# Mutating a minibinder against a Rhodobacterales DUF4177 protein

A leucine near the C-terminus of the target, a DUF4177 domain-containing protein from Rhodobacterales, stood out in the starting site, held between the first two helices of a 90-residue minibinder. All structures and binding effects described here were computed, and none was measured.

Target sequence: MTTITYKVLPAPARARKIKGGGTAEDRFADTLSEVLNTQAQDGWEFLRAETLPSEERAGLTGTRNVFRTMLVFRRAIDISEDQATREALRLLEDRS

Starting binder: SLEEMKRRRAERLLSLATQIRKKYGKMNPSPAEIMDVINVFVLILQAIRKLGQPELYRQAFSEASMFIRKHLPKNAPKMIKEMEEAVLAQ

Backbone model:
Amino acid sequence: MTTITYKVLPAPARARKIKGGGTAEDRFADTLSEVLNTQAQDGWEFLRAETLPSEERAGLTGTRNVFRTMLVFRRAIDISEDQATREALRLLEDRS
Amino acid sequence: SLEEMKRRRAERLLSLATQIRKKYGKMNPSPAEIMDVINVFVLILQAIRKLGQPELYRQAFSEASMFIRKHLPKNAPKMIKEMEEAVLAQ
């Protein structure tokens, strides 16, 4: 039996300082590609970027909406695999 | 690719089996805890088998067998055989 799981990561705010050439736009694209390809290695399909309002504190007493760009992924997993993972993590839980 | 993703999933399950073997190698678990761990190894082995990764299955089976030999030395051959039968039954 297969279930769908979602994962959300904040989009990178700036390009990594990596080797070499290209424009700032090129370096940012490379940074984003690295994030997406890393997730794909673990079976996470990229769906889309979402810009979502998040209510956050503003000073001691106020709030305001901050818009954050999030990368949304999904993955289909087998329930047998999920069960094995959950039980294994339970056994490892008290490890620090 | 689909096959590459199955392999990476099985590698993560093997990593969990290794971590369990290492954690419990430093412990003296009760008989109930020993059986709880063996049942979790059965689940891991079933999941790796379903992912179609025979080499990773053999490695995870080795991790579970090391746990059994450490904590059940007198009955290890019998318990290892019973574990394999449980994996194949479901």

That leucine, Leu91, shared a target helix with Ala88 and Leu92. The binder covered this nonpolar surface with Leu16, Ile20, Val37 and Val40, while its Arg8 and Arg12 formed salt bridges with target Asp42. Each design was made from, and compared with, the best design so far.

1. I44K+A47F made predicted affinity fall sharply. Binder Ile44 had grazed target Ala84 and Ala88, and binder Ala47 had rested against target Glu81. The variant had no reliable docking position, so a buried charge or an oversized ring can only be suspected.

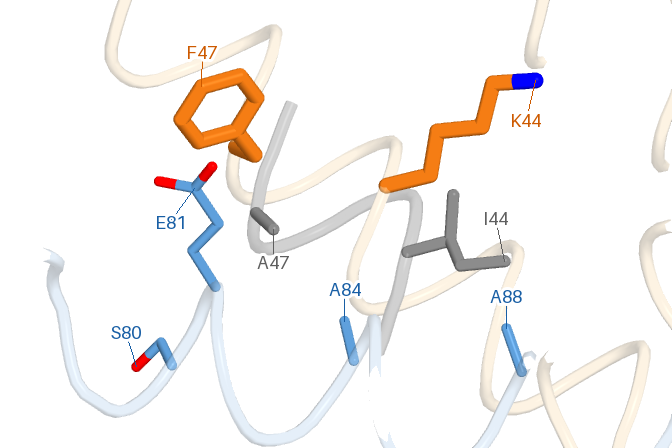
I44K+A47F overlaid on the earlier pose near target Glu81, Ala84 and Ala88, with old side chains gray, new ones orange and target residues blue. The close-ups each come from a single predicted structure, whose polar contacts are dashed; only those that persist from model to model count as bonds in the text.

2. Y24W+L43F ranked higher and became the best design so far. Binder Leu43 had touched only the target helix, whereas Phe43 also reached target Thr3, Thr5, Ile77 and Ile79. Binder Trp24 packed against target Leu91, which tyrosine had only brushed, and hydrogen-bonded to its backbone. The binder shifted, bringing its Pro31 onto target Leu52 and Met70. The larger rings plausibly helped it span helix and strands.

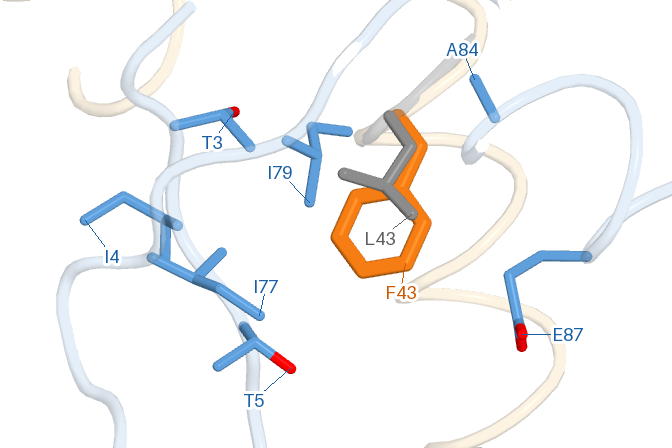
L43F in the new pose, among target Thr3, Thr5, Ile77, Ile79, Ala84 and Glu87.

3. K23N+A32W+E82Q had a strongly negative predicted effect. Binder Lys23 had hydrogen-bonded to the target backbone at Leu91 and Glu93, and binder Glu82 had engaged target Tyr6 and Arg74. Their replacements kept none of this, the new tryptophan found no lasting partner, and the pose moved. Losing the salt bridge to Arg74 may have contributed.

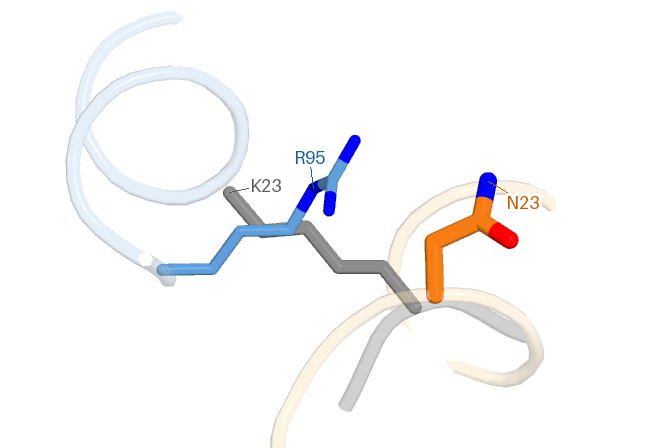
K23N near target Arg95, with the old binder overlaid on the new pose.

4. R9W+L72F+E82D was expected to be a much weaker binder. Binder Trp9 replaced a salt bridge to target Glu81 with packing, while binder Phe72 and Asp82 made no stable contact in a shifted pose. Aspartate keeps the charge but is shorter, so reach may matter at position 82, though the other mutations cloud that reading.

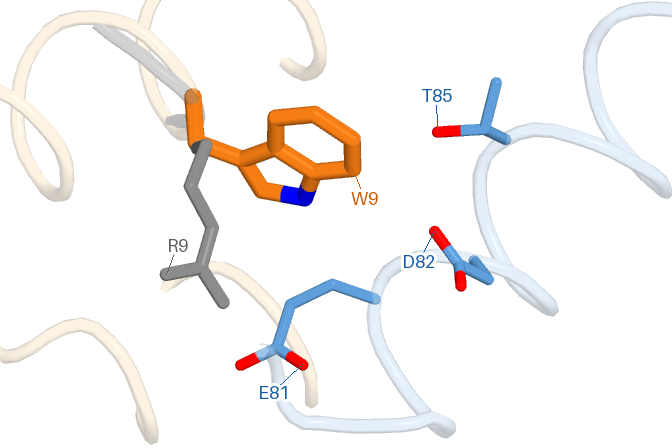
R9W in the new pose, beside target Glu81, Asp82 and Thr85.

5. With R9Q+I20V+P73M, predicted affinity rose, and all three mutations were carried forward. Binder Val20 kept isoleucine's contacts with target Ala88, Leu91 and Leu92. Binder Gln9 gave up the salt bridge to target Glu81, and binder position 73 stayed outside the interface. New hydrogen bonds ran from binder Lys23 and Asn75 to the target backbone, but the mutated residues' own contacts did not explain the gain.

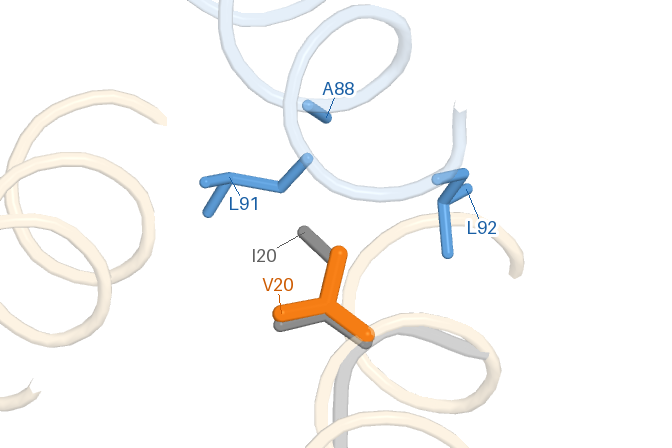
I20V against target Ala88, Leu91 and Leu92.

6. K23E+P31M ranked lower than the new best design so far. Binder Glu23 still touched target Leu92 but lost lysine's hydrogen bonds, as a carboxylate cannot donate to backbone carbonyls. Binder Met31 kept proline's contacts with target Leu52 and Met70, which made position 23 the likelier, though unproven, cause.

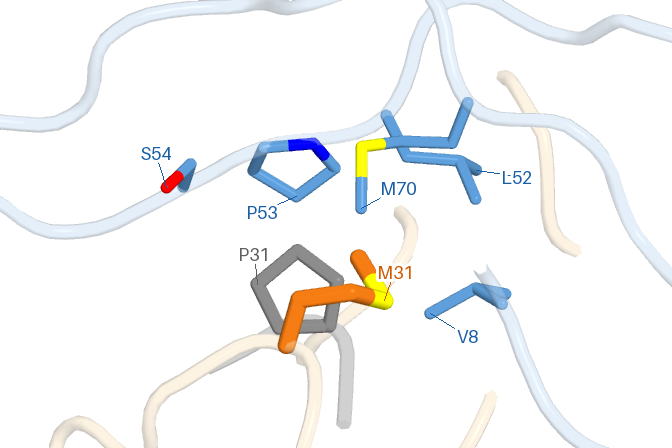
P31M near target Val8, Leu52, Pro53, Ser54 and Met70.

7. For A32L+V42S+F43L, the predicted effect was strongly negative. Binder Leu43 touched only the target helix, abandoning Thr3, Ile77 and Ile79. Binder Ser42 lost valine's contact with target Ile4, and binder Leu32 found no steady partner. This suggested that the ring at position 43 mattered, without isolating it.

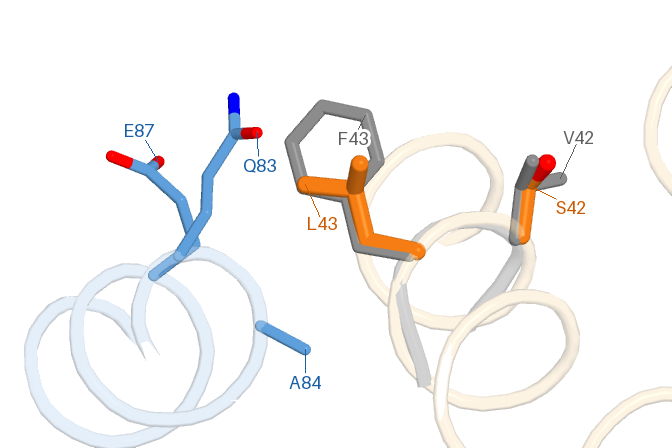
V42S+F43L in the new pose, with target Gln83, Ala84 and Glu87.

8. D36L+K78E+V87Y lowered predicted affinity. Binder Leu36 removed a like-charge pairing with target Glu87, but also a salt bridge to target Arg90. Binder Glu78 lay against target Arg48, as lysine had, without forming a salt bridge, and binder Tyr87 made no lasting contact. The aspartate's attraction may have outweighed its repulsion.

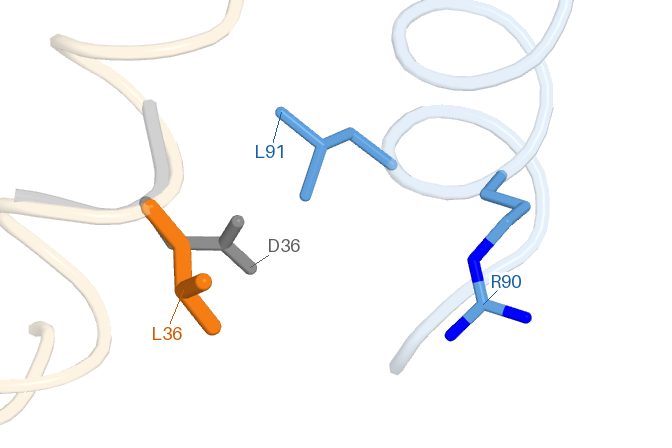
D36L beside target Arg90 and Leu91.

9. K23I+F43Y+L72V left predicted affinity about unchanged and was not kept. Binder Tyr43 retained phenylalanine's contacts and added a hydrogen bond to target Thr5. Binder Ile23 traded bonds to the backbone for packing against target Arg95, while binder Val72 stayed on target Leu52. Either each mutation was tolerated, or gains offset losses.

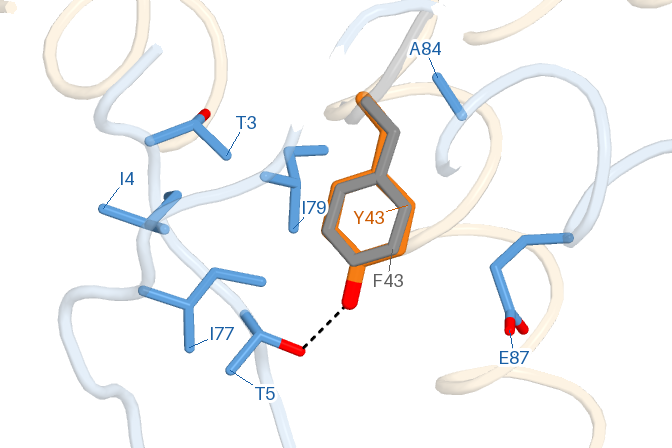
F43Y among target Thr3, Thr5, Ile77, Ile79, Ala84 and Glu87.

10. M79Q+E82L ranked far lower. Binder Met79 and Glu82 had both packed against target Tyr6, with the glutamate also hydrogen-bonding to it and pairing with target Arg74. Neither replacement held on, and the binder moved. Leucine cannot make those polar interactions, and glutamine probably covered the ring less well than methionine.

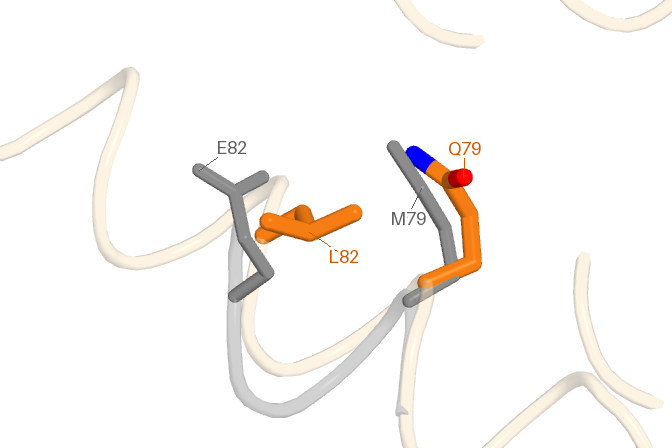
M79Q+E82L in the new pose, with no target residue near enough to draw.

11. W24D+A32P+V42F was expected to bind much more weakly. Binder Asp24 lost tryptophan's packing and hydrogen bond at target Leu91, and neighboring contacts along that helix loosened. Binder Pro32 and Phe42 did touch target Val8 and Ile4, respectively. The missing ring was a plausible cause, although proline or added bulk could also have strained the fit.

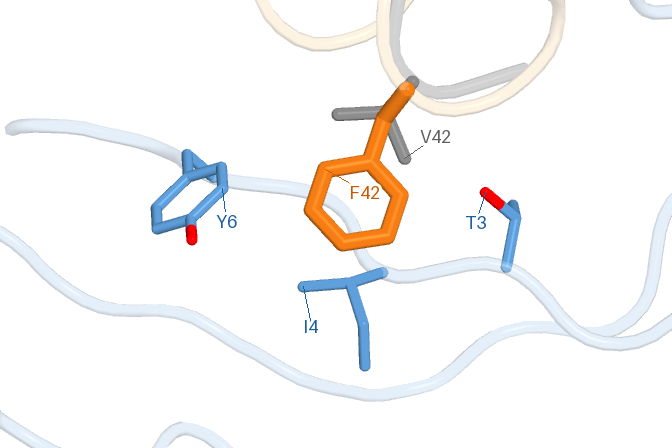
V42F next to target Thr3, Ile4 and Tyr6.

12. With W24Y+N75K, predicted affinity fell. Binder Tyr24 kept both kinds of contact with target Leu91, while binder Lys75 exchanged asparagine's hydrogen bond to the target Thr51 backbone for a salt bridge to Glu50. The contacts offered no clear explanation, but showed that a new ion pair need not bring a predicted gain.

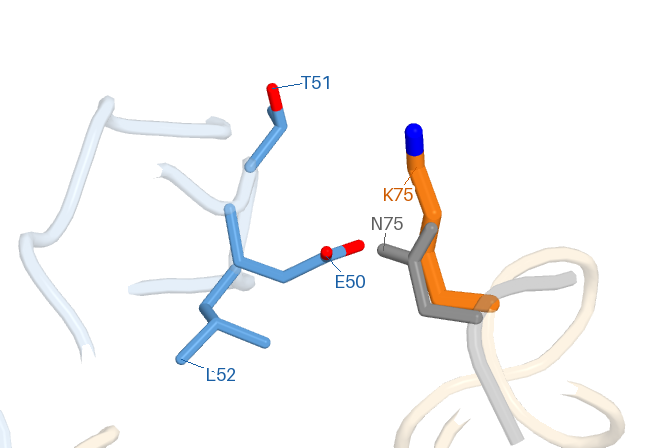
N75K near target Glu50, Thr51 and Leu52.

13. The predicted effect of P31V+M83K was large and negative. Binder Pro31 had nestled against target Leu52, Ser54 and Met70, and binder Met83 had skimmed target Ile4 and Tyr6. Both positions lost touch as the pose changed. Branched valine may have fitted poorly, or lysine may have brought charge into a nonpolar spot.

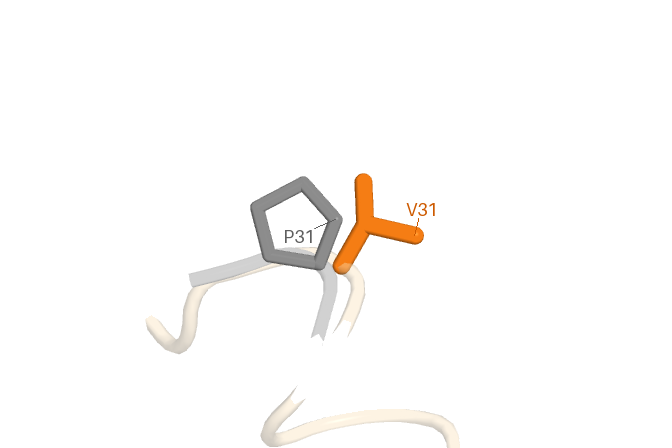
P31V in the new pose, with no target residue within drawing distance.

14. N28D+K78E+M79Q sent predicted affinity steeply down. Binder Asn28 had hydrogen-bonded to target Glu55, which aspartate would tend to repel. That bond vanished, binder positions 78 and 79 left target Arg48 and Tyr6, and the pose shifted. Both designs carrying M79Q had fared badly, though neither tested it alone.

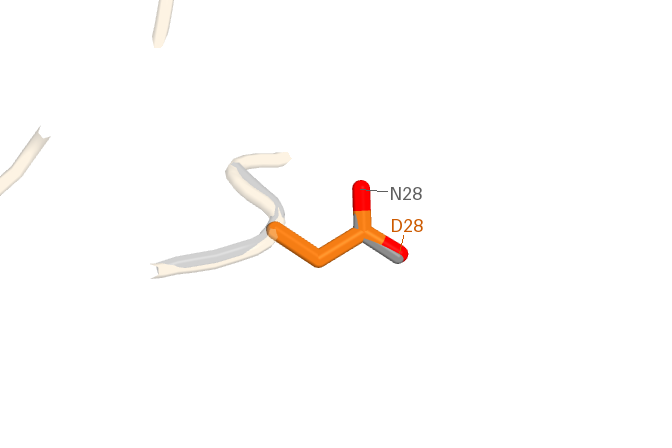
N28D in the new pose, with no target residue close enough to show.

15. L13H+V42S+A86M ranked about level with the best design so far, which stayed in place. Binder Ser42 now hydrogen-bonded to target Thr3 and the Ile4 backbone, binder Met86 reached target Arg74 as well as Ile4, and binder His13 remained peripheral. Serine could evidently be accommodated here, so it was probably not the sole problem in design 7.

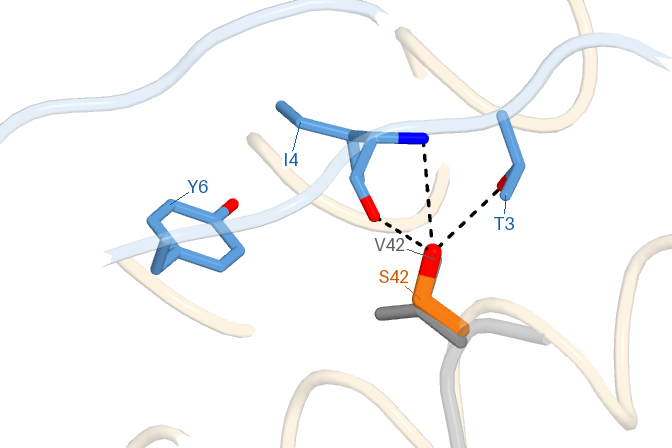
V42S alongside target Thr3, Ile4 and Tyr6.

16. M79I+A86D had a roughly neutral predicted effect and was not carried forward. Binder Ile79 touched target Glu50 instead of Tyr6. Binder Asp86 gained a hydrogen bond to target Tyr6 and a salt bridge to Arg74, while binder Glu82 let go of the tyrosine. A carboxylate one helical turn away appeared able to take over that role.

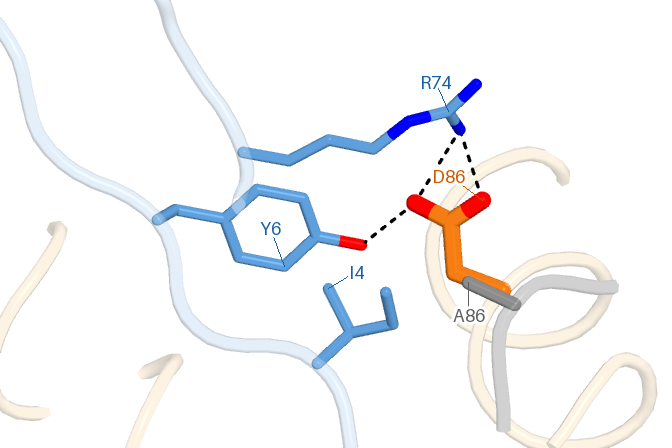
A86D with target Ile4, Tyr6 and Arg74.

17. M79D+V87W was expected to be a far weaker binder. Neither new residue held a contact, and in the altered pose binder Asn28 left target Glu55 and binder Pro31 left target Leu52. A charge probably suited methionine's place against target Tyr6 poorly, although the bulky tryptophan may have shared the blame.

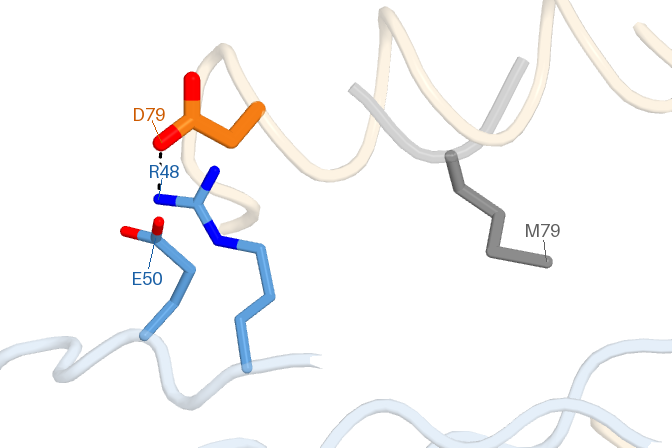
M79D in the new pose, near target Arg48 and Glu50.

Design 5 was the best overall. It carried R9Q+I20V+Y24W+L43F+P73M, ranked far higher than the start and had a confidently predicted interface.

Final binder: SLEEMKRRQAERLLSLATQVRKKWGKMNPSPAEIMDVINVFVFILQAIRKLGQPELYRQAFSEASMFIRKHLMKNAPKMIKEMEEAVLAQ

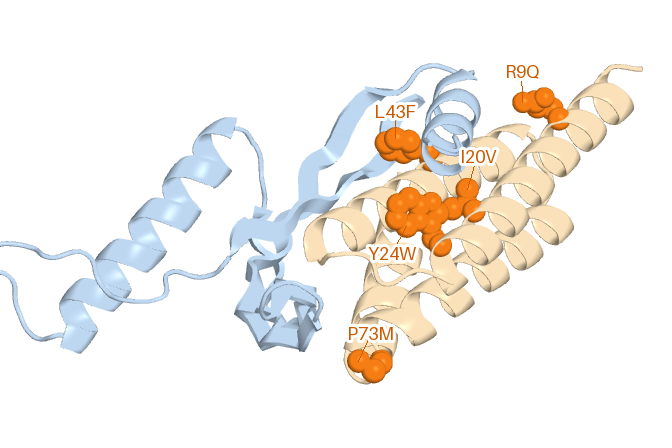
The final complex, with the target pale blue, the binder pale orange and side chains that differ from the start as orange spheres.

The predictions favored a binder that covered both the target's C-terminal helix and its strands. On the helix, that meant nonpolar side chains at binder positions 16, 20, 37 and 40, an aromatic ring at 24, preferably tryptophan, and Asp36 facing target Arg90. Binder Lys23 supplied hydrogen bonds to the backbone, although isoleucine was tolerated in one combination. Phenylalanine or tyrosine at binder position 43 bridged helix and strands.

On the strands, the predictions favored binder Pro31 against target Leu52 and Met70, neutral hydrogen-bonding asparagines at binder positions 28 and 75, and a nonpolar residue at 79. Target Tyr6 and Arg74 were best met by a carboxylate, from binder Glu82 or possibly an added Asp86. Changes to avoid included replacing binder Glu82, shrinking position 43 to leucine, making 79 polar, and placing acids at 23, 24 or 28. Because every design combined mutations, these single-position preferences remained inferences.